# Side-chain substitutions in a minibinder against a CBS domain-containing protein

The target is a CBS domain-containing protein from Rhizobiaceae.

Target sequence: MAGYEDKMIRVRDVMSRQVFTVSPTDTAQSVARLMAETGVGAVPVETPGVGTILGIVTDRDIVTSVVAQGLSSSTAVFEFMTVAAESCEEDDSLLLAAQKMHDLRIRRLVVVNGKRHAAGIVALGDISRANPELGGLVLEGINRTAPVDTQLEGMSTC

Starting binder sequence: DNYKKLARLLVEFLKQLAKNPEGAERLFQRFQEEMREAADEDDRELAEALMVLAREMFRRFARKYQ

Backbone model:
């Protein structure tokens, strides 16, 4: 009944279009400040001058890989980012994005355009608001092996 | 997915650089050769940008560990 409409909803229809990006040579401090000012918990890392996405940094990465390791706040992003982070395209169906989150057991995807520049971020919350069944699919994949605390950390209102 | 292959080449270079900073120049030359060989016509601009970025990172490692 609703399957045709689900396939017609695209990632661009539900994604957060306000994307803040950083360079691989930016510092953990500058990224943390950006996160504090904007409220985002994940920031794509883009190729300077071109805009192609190289990876992603999360607030958890700063906590676990910089602060917890006693490293300087001047540590460069390329030293702790997730390289070649999984992405989807803005014209992908919402179903395709949800399936990808399910299979990879992740709650967010960077959305890229045809030039592989950041166009947005789509999160479990965005999917759930548009189609609760697809949100449930994503959550089912995440919960297969995750402890309870991981579920709470992965549940973002943004 | 050629873009992911190019990004992974950069990561491998960074890992090798961290392990063996004394061999950094040779590692960088090798990375450049691998990047040019792997890049398709459509990804040439990305590959050049990644090589410029790698040079900047290489210079940062050289200053940090001298």
């Amino acid at each position: 009944m609703a399957g045709y409409e689900d396939k017609m909803i695209r990632v661009r229809d539900v994604m957060s279009r306000q994307v803040f990006t950083v360079s691989p040579t930016d510092t953990a401090q500058s990224v943390a400040r950006l996160m504090a000012e904007t409220g985002v918990g994940a920031v794509p890392v883009e190729t300077p001058g071109v805009g192609t996405i190289l990876g992603i940094v999360t607030d958890r990465d700063i906590v676990t890989s910089v602060v917890a390791q006693g490293l300087s706040s001047s540590t460069a992003v390329f030293e702790f980012m997730t390289v070649a982070a999984e992405s989807c395209e803005e014209d992908d169906s919402l179903l395709l994005a949800a399936q990808k989150m399910h299979d990879l057991r992740i709650r967010r995807l960077v959305v890229v355009n045809g030039k592989r520049h950041a166009a947005g971020i789509v999160a479990l919350g965005d999917i759930s608001r548009a189609n609760p069944e697809l949100g449930g699919l994503v959550l089912e994949g995440i919960n297969r092996t995750a402890p309870v605390d991981t579920q709470l950390e992965g549940m973002s209102t943004c | 997915d050629n873009y992911k292959k190019l990004a992974r080449l950069l990561v491998e270079f960074l890992k090798q650089l961290a392990k063996n900073p004394e061999g950094a120049e040779r590692l960088f030359q090798r990375f450049q050769e691998e990047m040019r060989e792997a890049a398709d016509e459509d990804d040439r601009e990305l590959a050049e940008a990644l090589m410029v970025l790698a040079r900047e990172m290489f210079r940062r490692f050289a200053r940090k560990y001298q």

All structures and binding effects described here are computed, and none is measured.

## The target's P24 loop and F78–E86 stretch

In the first round, binding to the target under K4R is predicted to be preserved. K4, in binder helix 1, forms a salt bridge with target E86. Arginine keeps the bridge and also lies against target A84, hydrogen bonding to its backbone, while binder L53 loses contact with target P24. Either positive side chain appears to serve, and the starting design remains the template for further substitutions.

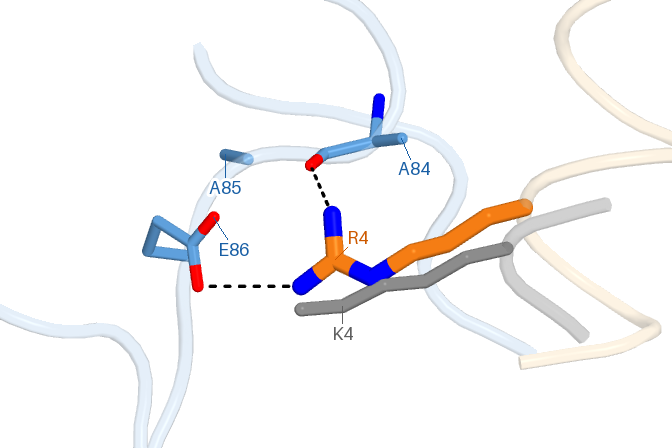
K4R beside target A84, A85 and E86, with the old side chain in gray, the new one in orange and target residues in blue. Only one of the repeated predictions is pictured each time, with dashes for its possible hydrogen bonds; the description keeps to bonds found in a majority of the models.

The A18K and L53F variant is built from that template, and it is predicted to be much the stronger binder. A18, in helix 1, has no steady partner, whereas lysine reaches target E79 and forms a salt bridge. In helix 3, phenylalanine retains the leucine's contacts with target P24 and P48 and adds T47, plausibly because a flat ring suits these proline-bearing loops.

The binder also shifts: its L10 meets target L54, and its K15 meets target F78 and E79. Binder M57 and F61 leave target F78, and binder R60 loses its hydrogen bond to the target T25 backbone. The gain cannot be divided between the substitutions, and both enter the template.

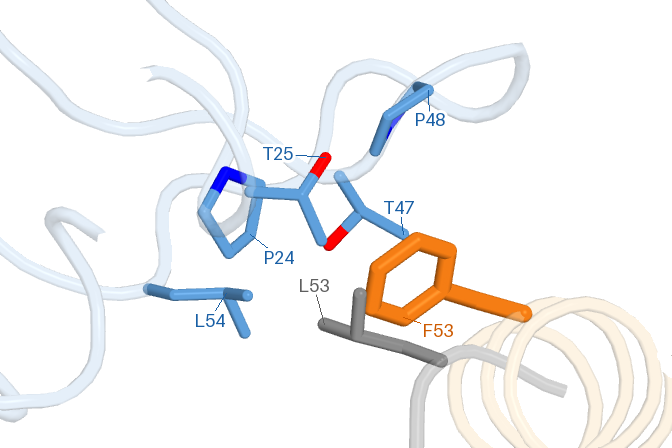
L53F with target P24, T25, T47, P48 and L54.

Once L10H and K18E are introduced, the modelled interaction weakens sharply. No reliable bound arrangement emerges, so only the old contacts can guide interpretation. Histidine brings polarity to a position that rests on target L54, and glutamate puts a negative charge where lysine paired with target E79. Either could be disruptive, and neither is kept.

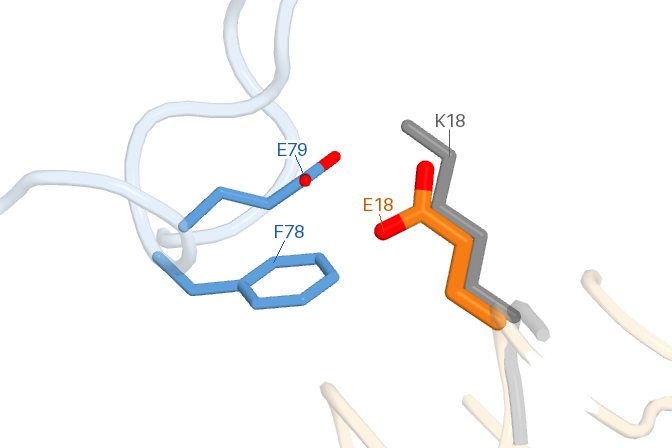
K18E with target F78 and E79.

There is reason to expect that K4A, K18M and F53V together make binding weaker. The salt bridges to target E86 and E79 both disappear, with A4 only grazing target A84 and M18 settling against target F78. The smaller V53 touches target T47 but neither proline. Lost charge pairing and thinner packing may both contribute, and the template stands.

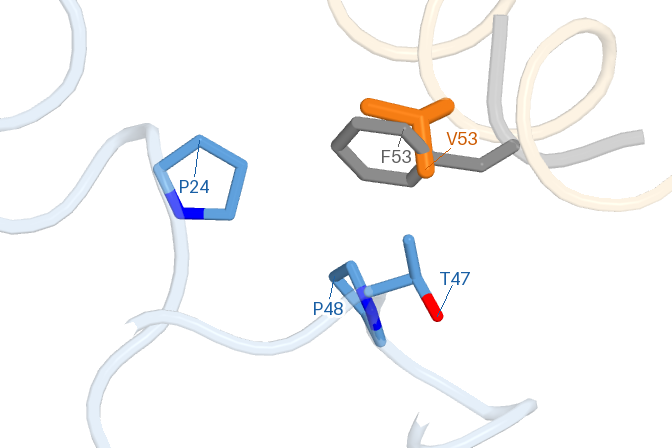
F53V with target P24, T47 and P48.

The sequence containing A7E and K18M is predicted to bind far more loosely and is set aside. Its position on the target cannot be assigned with confidence. Binder A7 lies at the edge of contact with target L54, V83 and A84, a nonpolar setting that probably accommodates a larger, charged group poorly. K18M was compatible with a defined complex in the previous round, which casts suspicion on A7E without isolating it.

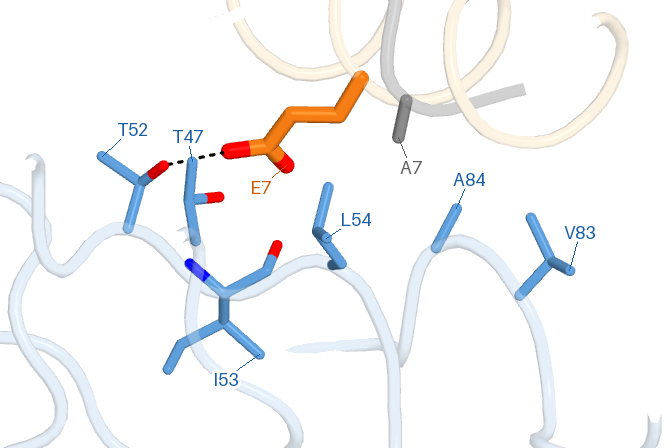
A7E with nearby target residues, including L54, V83 and A84.

## The surface around target T52 and R116

Under L10H, L46I and R60K, predicted binding is impaired. H10 still rests on target L54, suggesting that histidine alone does not account for the earlier collapse with K18E. In helix 3, I46 contacts target R116 instead of T52, and K60 gives up the arginine's faint contact with target T25. Binder A7 and L50 gain contacts with target A84 and T52, respectively, but these appear not to compensate. The template is unchanged.

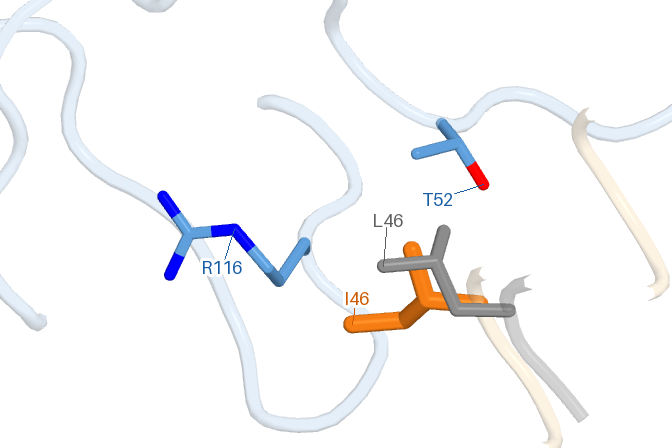
L46I with target T52 and R116.

The L14W and F53Y variant, built from the same template, is modelled as the weaker binder. W14 still lies against target F78, and Y53 against target P24, T47 and P48, so the contacts do not explain the decline. The bulkier tryptophan or the added hydroxyl may fit less comfortably, and both are dropped.

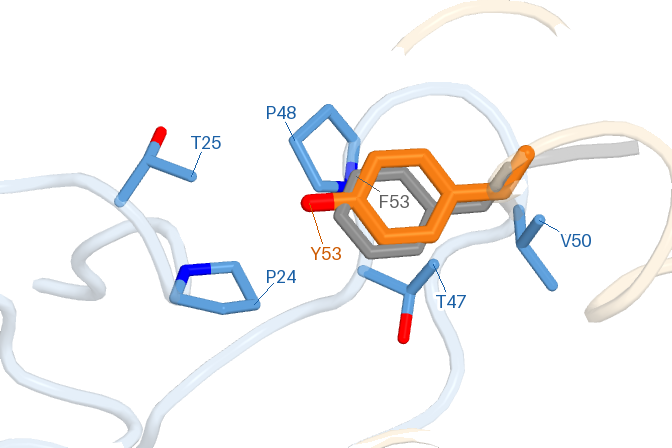
F53Y with target P24, T25, T47, P48 and V50.

Once R8K, V11A and A49T are introduced, the computed interaction weakens greatly. K8 loses the arginine's slight contact with target V83, while A11 still meets that valine with less nonpolar surface. T49 keeps target V50 and adds T47. Binder A7 and F53 gain contacts, but binder K15 leaves target F78 and E79, and binder L46 leaves target T52. A smaller residue on one helix and a larger one on the other may disturb how the binder sits, and the variant is discarded.

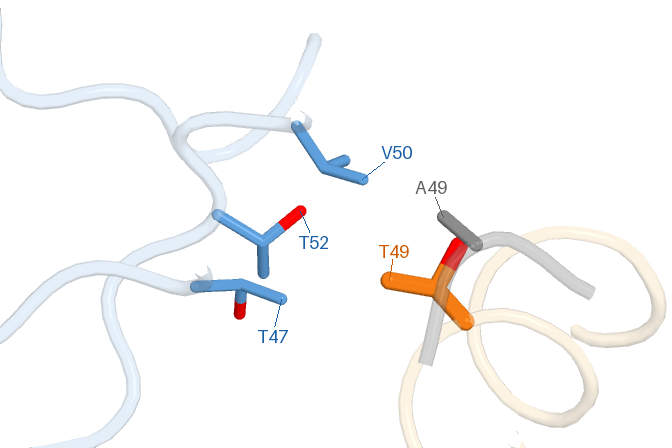
A49T with target T47, V50 and T52.

Y3L with K4V is expected to make binding weaker. Near the start of helix 1, Y3 hydrogen bonds to the target I53 backbone and lies against target A84 and R116. Leucine has no hydroxyl and only brushes this region. V4 keeps contact with target A84 but cannot form the salt bridge to E86. Hydrophobic side chains thus seem poor replacements for this polar pair, and the template retains Y3 and K4.

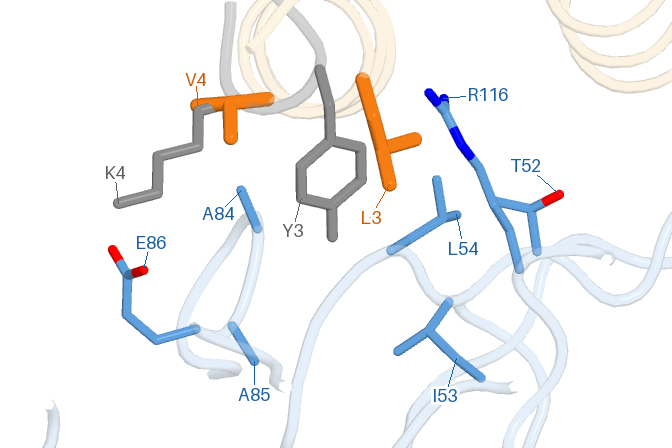
Y3L and K4V with nearby target residues, including I53, A84, E86 and R116.

## Helix 1 along target L54, F78 and V83

The sequence containing K15Q and L50V is predicted to bind more loosely and is not adopted. Binder K15 spans target F78 and E79, whereas the neutral glutamine contacts only F78. Position 50 in helix 3 makes marginal contact with target T47 and L54 as either leucine or valine. The visible loss is therefore at position 15, although L50V may contribute.

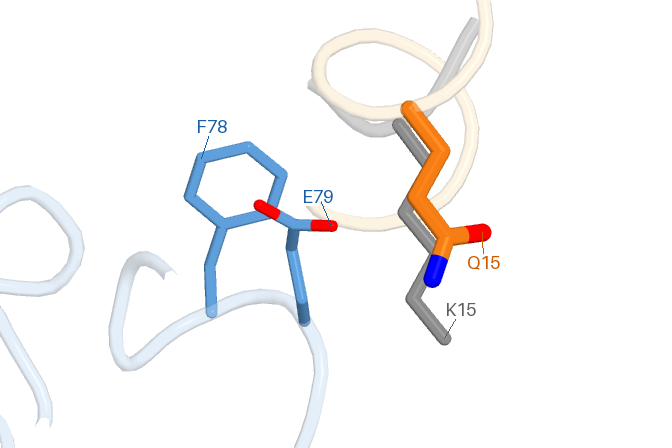
K15Q with target F78 and E79.

Under K15A alone, modelled binding is impaired. Alanine scarcely reaches target F78 and misses E79 altogether. This single substitution shows that the lysine contributes in the model, probably by laying its long chain on the aromatic ring while bringing positive charge near the glutamate. K15 stays in the template.

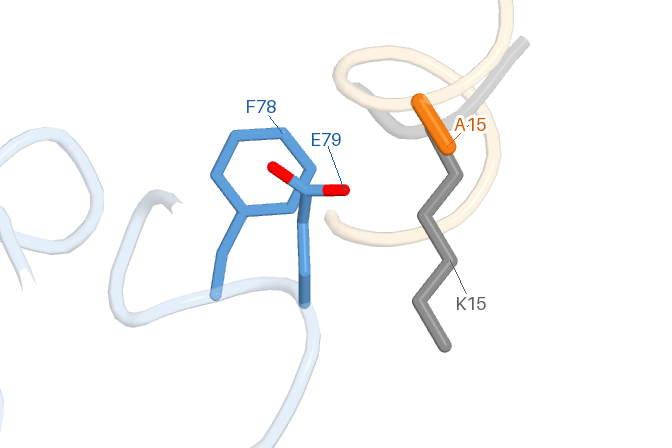
K15A with target F78 and E79.

The L10K, L14F and K15E variant is next built from the template, and it is predicted to be far the weaker binder. No dependable complex is obtained. Judging from the template, K10 would press a charge against target L54, F14 might crowd target F78, and E15 would face the like charge of target E79. These effects cannot be separated, and none of the substitutions is kept.

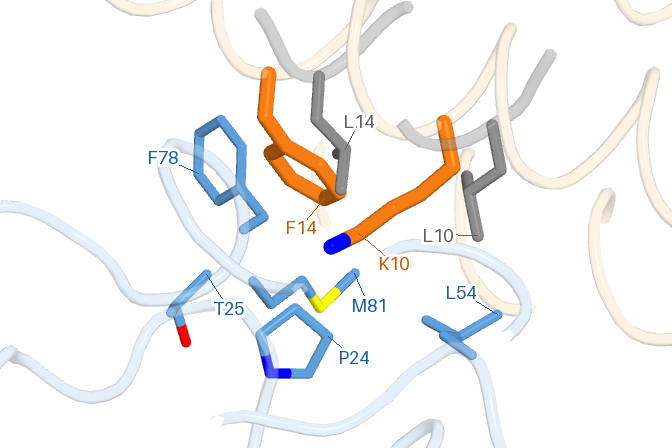
L10K and L14F laid onto the template's pose, with target P24, T25, L54, F78 and M81.

Once Y3L, L10W and M57P are introduced, the predicted interaction weakens severely. L3 contacts target R116 but again lacks the tyrosine's hydrogen bond. W10 reaches target P24 as well as L54, while binder K15 loses target E79. P57 retains only a trace of the methionine's contact with target T25, and proline may also distort helix 3 because it lacks a backbone amide hydrogen. The template remains as it was.

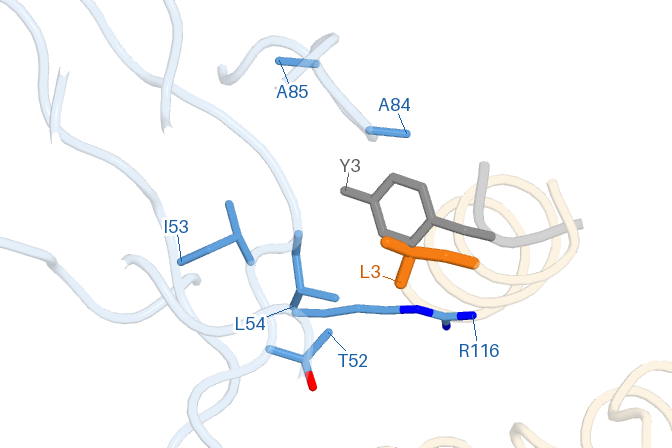
Y3L with nearby target residues, including I53, A84 and R116.

There is reason to expect that K15R makes binding neither stronger nor weaker. Arginine stays against target F78 and hydrogen bonds to its backbone, but no longer contacts E79. Binder A7, R8 and V11 gain contacts with target L54, V83 and M81, respectively. The exchange appears even, suggesting that a long, positive side chain matters more here than direct contact with the glutamate. The template is not replaced.

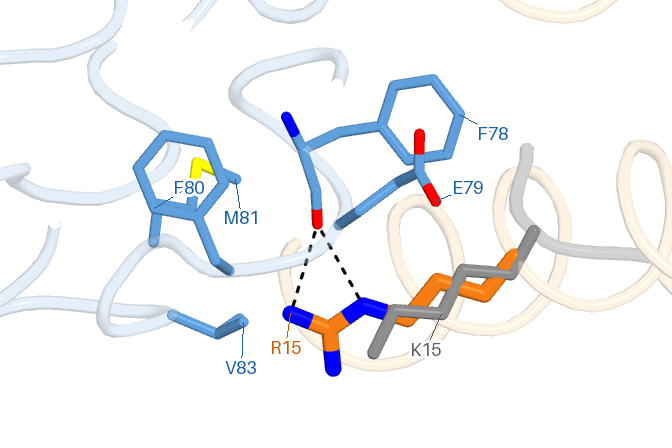
K15R with target F78, E79, F80, M81 and V83.

The sequence containing V11I, K15R and L46T is predicted to bind more tightly and becomes the template. I11 covers target M81 as well as V83, R15 hydrogen bonds to the backbone of both target F78 and M81, and T46 maintains contact with target T52. Binder A7 and R8 gain target L54 and A84, respectively, although binder Y3 loses its bond to target I53. Because K15R alone made little difference, the gain presumably requires at least one of its companions, perhaps through the isoleucine's fuller packing.

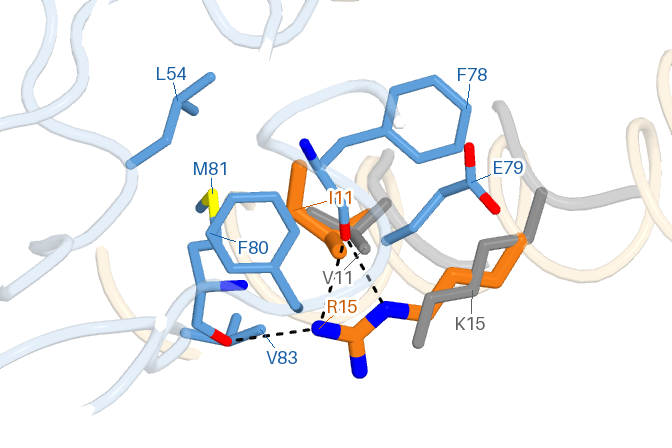
K15R and V11I with nearby target residues, including F78, M81 and V83.

## Helix 3 and the target's T47–T52 loop

Under L50S, computed binding is improved. Leucine rests on target T47 in the template, while serine hardly touches it, and binder T46 now forms a hydrogen bond with target T52. The benefit may be indirect, with the smaller side chain letting the neighbouring helical turn settle against the loop. L50S is carried forward.

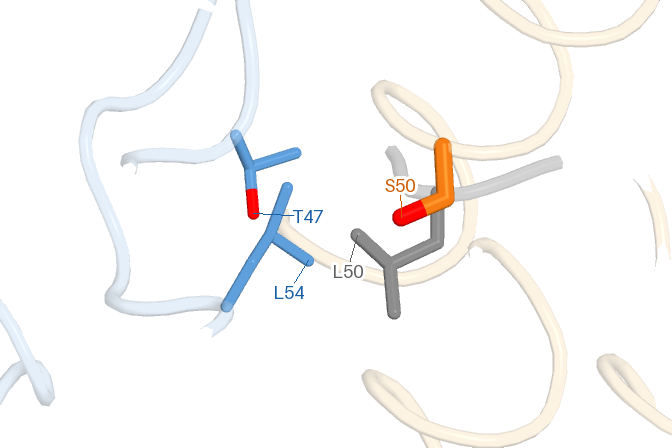
L50S with target T47 and L54.

The E45N and A49S variant, built from this template, is predicted to be the weaker binder. N45 loses the glutamate's light contact with target V50. S49 still lies against that valine and hydrogen bonds to target T52, but the bond from binder T46 to T52 disappears. The serine may merely displace an existing partner, and a new contact between binder Y3 and target I53 does not appear to compensate. Neither substitution is retained.

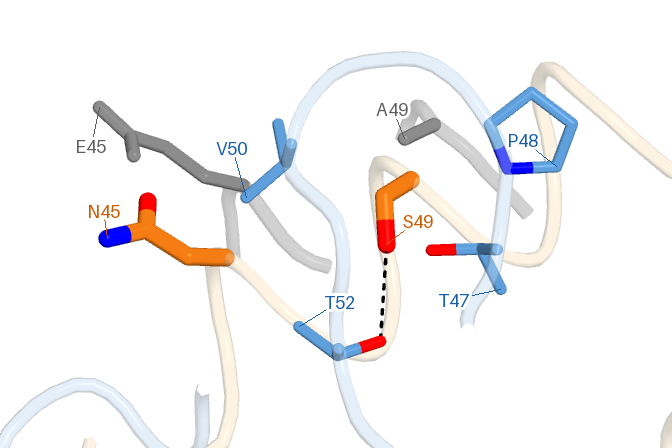
A49S and E45N with target T47, P48, V50 and T52.

## What the target wants from a binder

The best design overall carries V11I, K15R, A18K, L46T, L50S and L53F. It is predicted to bind far more strongly than the starting design, with a confidently modelled interface.

Final binder sequence: DNYKKLARLLIEFLRQLKKNPEGAERLFQRFQEEMREAADEDDRETAEASMVFAREMFRRFARKYQ

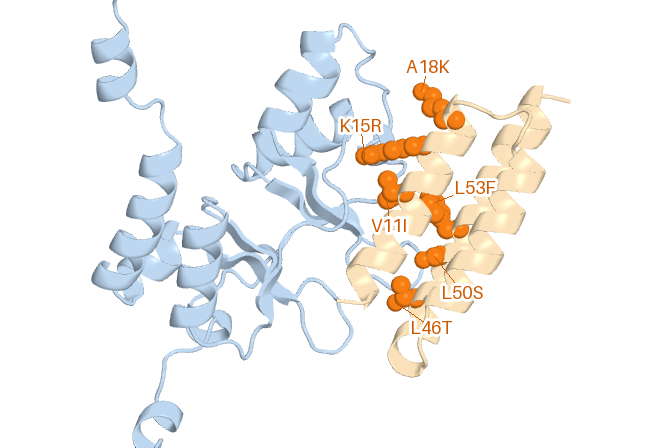
The final complex, with the target in pale blue, the binder in pale orange and side chains that differ from the start as orange spheres.

Along helix 1, the predictions favor a nonpolar core of moderate size: binder A7 and L10 against target L54, I11 against target M81 and V83, and L14 against target F78. Long, positive side chains flank it. Binder K4 and K18 pair with target E86 and E79, R8 rests on target A84, and R15 lies on target F78 while bonding to the target backbone. Binder Y3 contributes a ring and hydrogen bonds, in the final model to target S87 and R116.

Along helix 3, the predictions favor F53 against target P24, T25 and P48, supported by M57 on target T25. Small residues suit the adjoining loop, with binder T46 hydrogen bonding to target T52, A49 meeting target V50, and serine replacing leucine at position 50.

The predictions argue against negative charge facing target E79, charged or bulky aromatic groups in the helix 1 core, stripping the polar groups from binder positions 3 and 4, and proline within helix 3. These cautions rest on combined substitutions and are less certain than the cost of shortening position 15 to alanine, which is tested alone.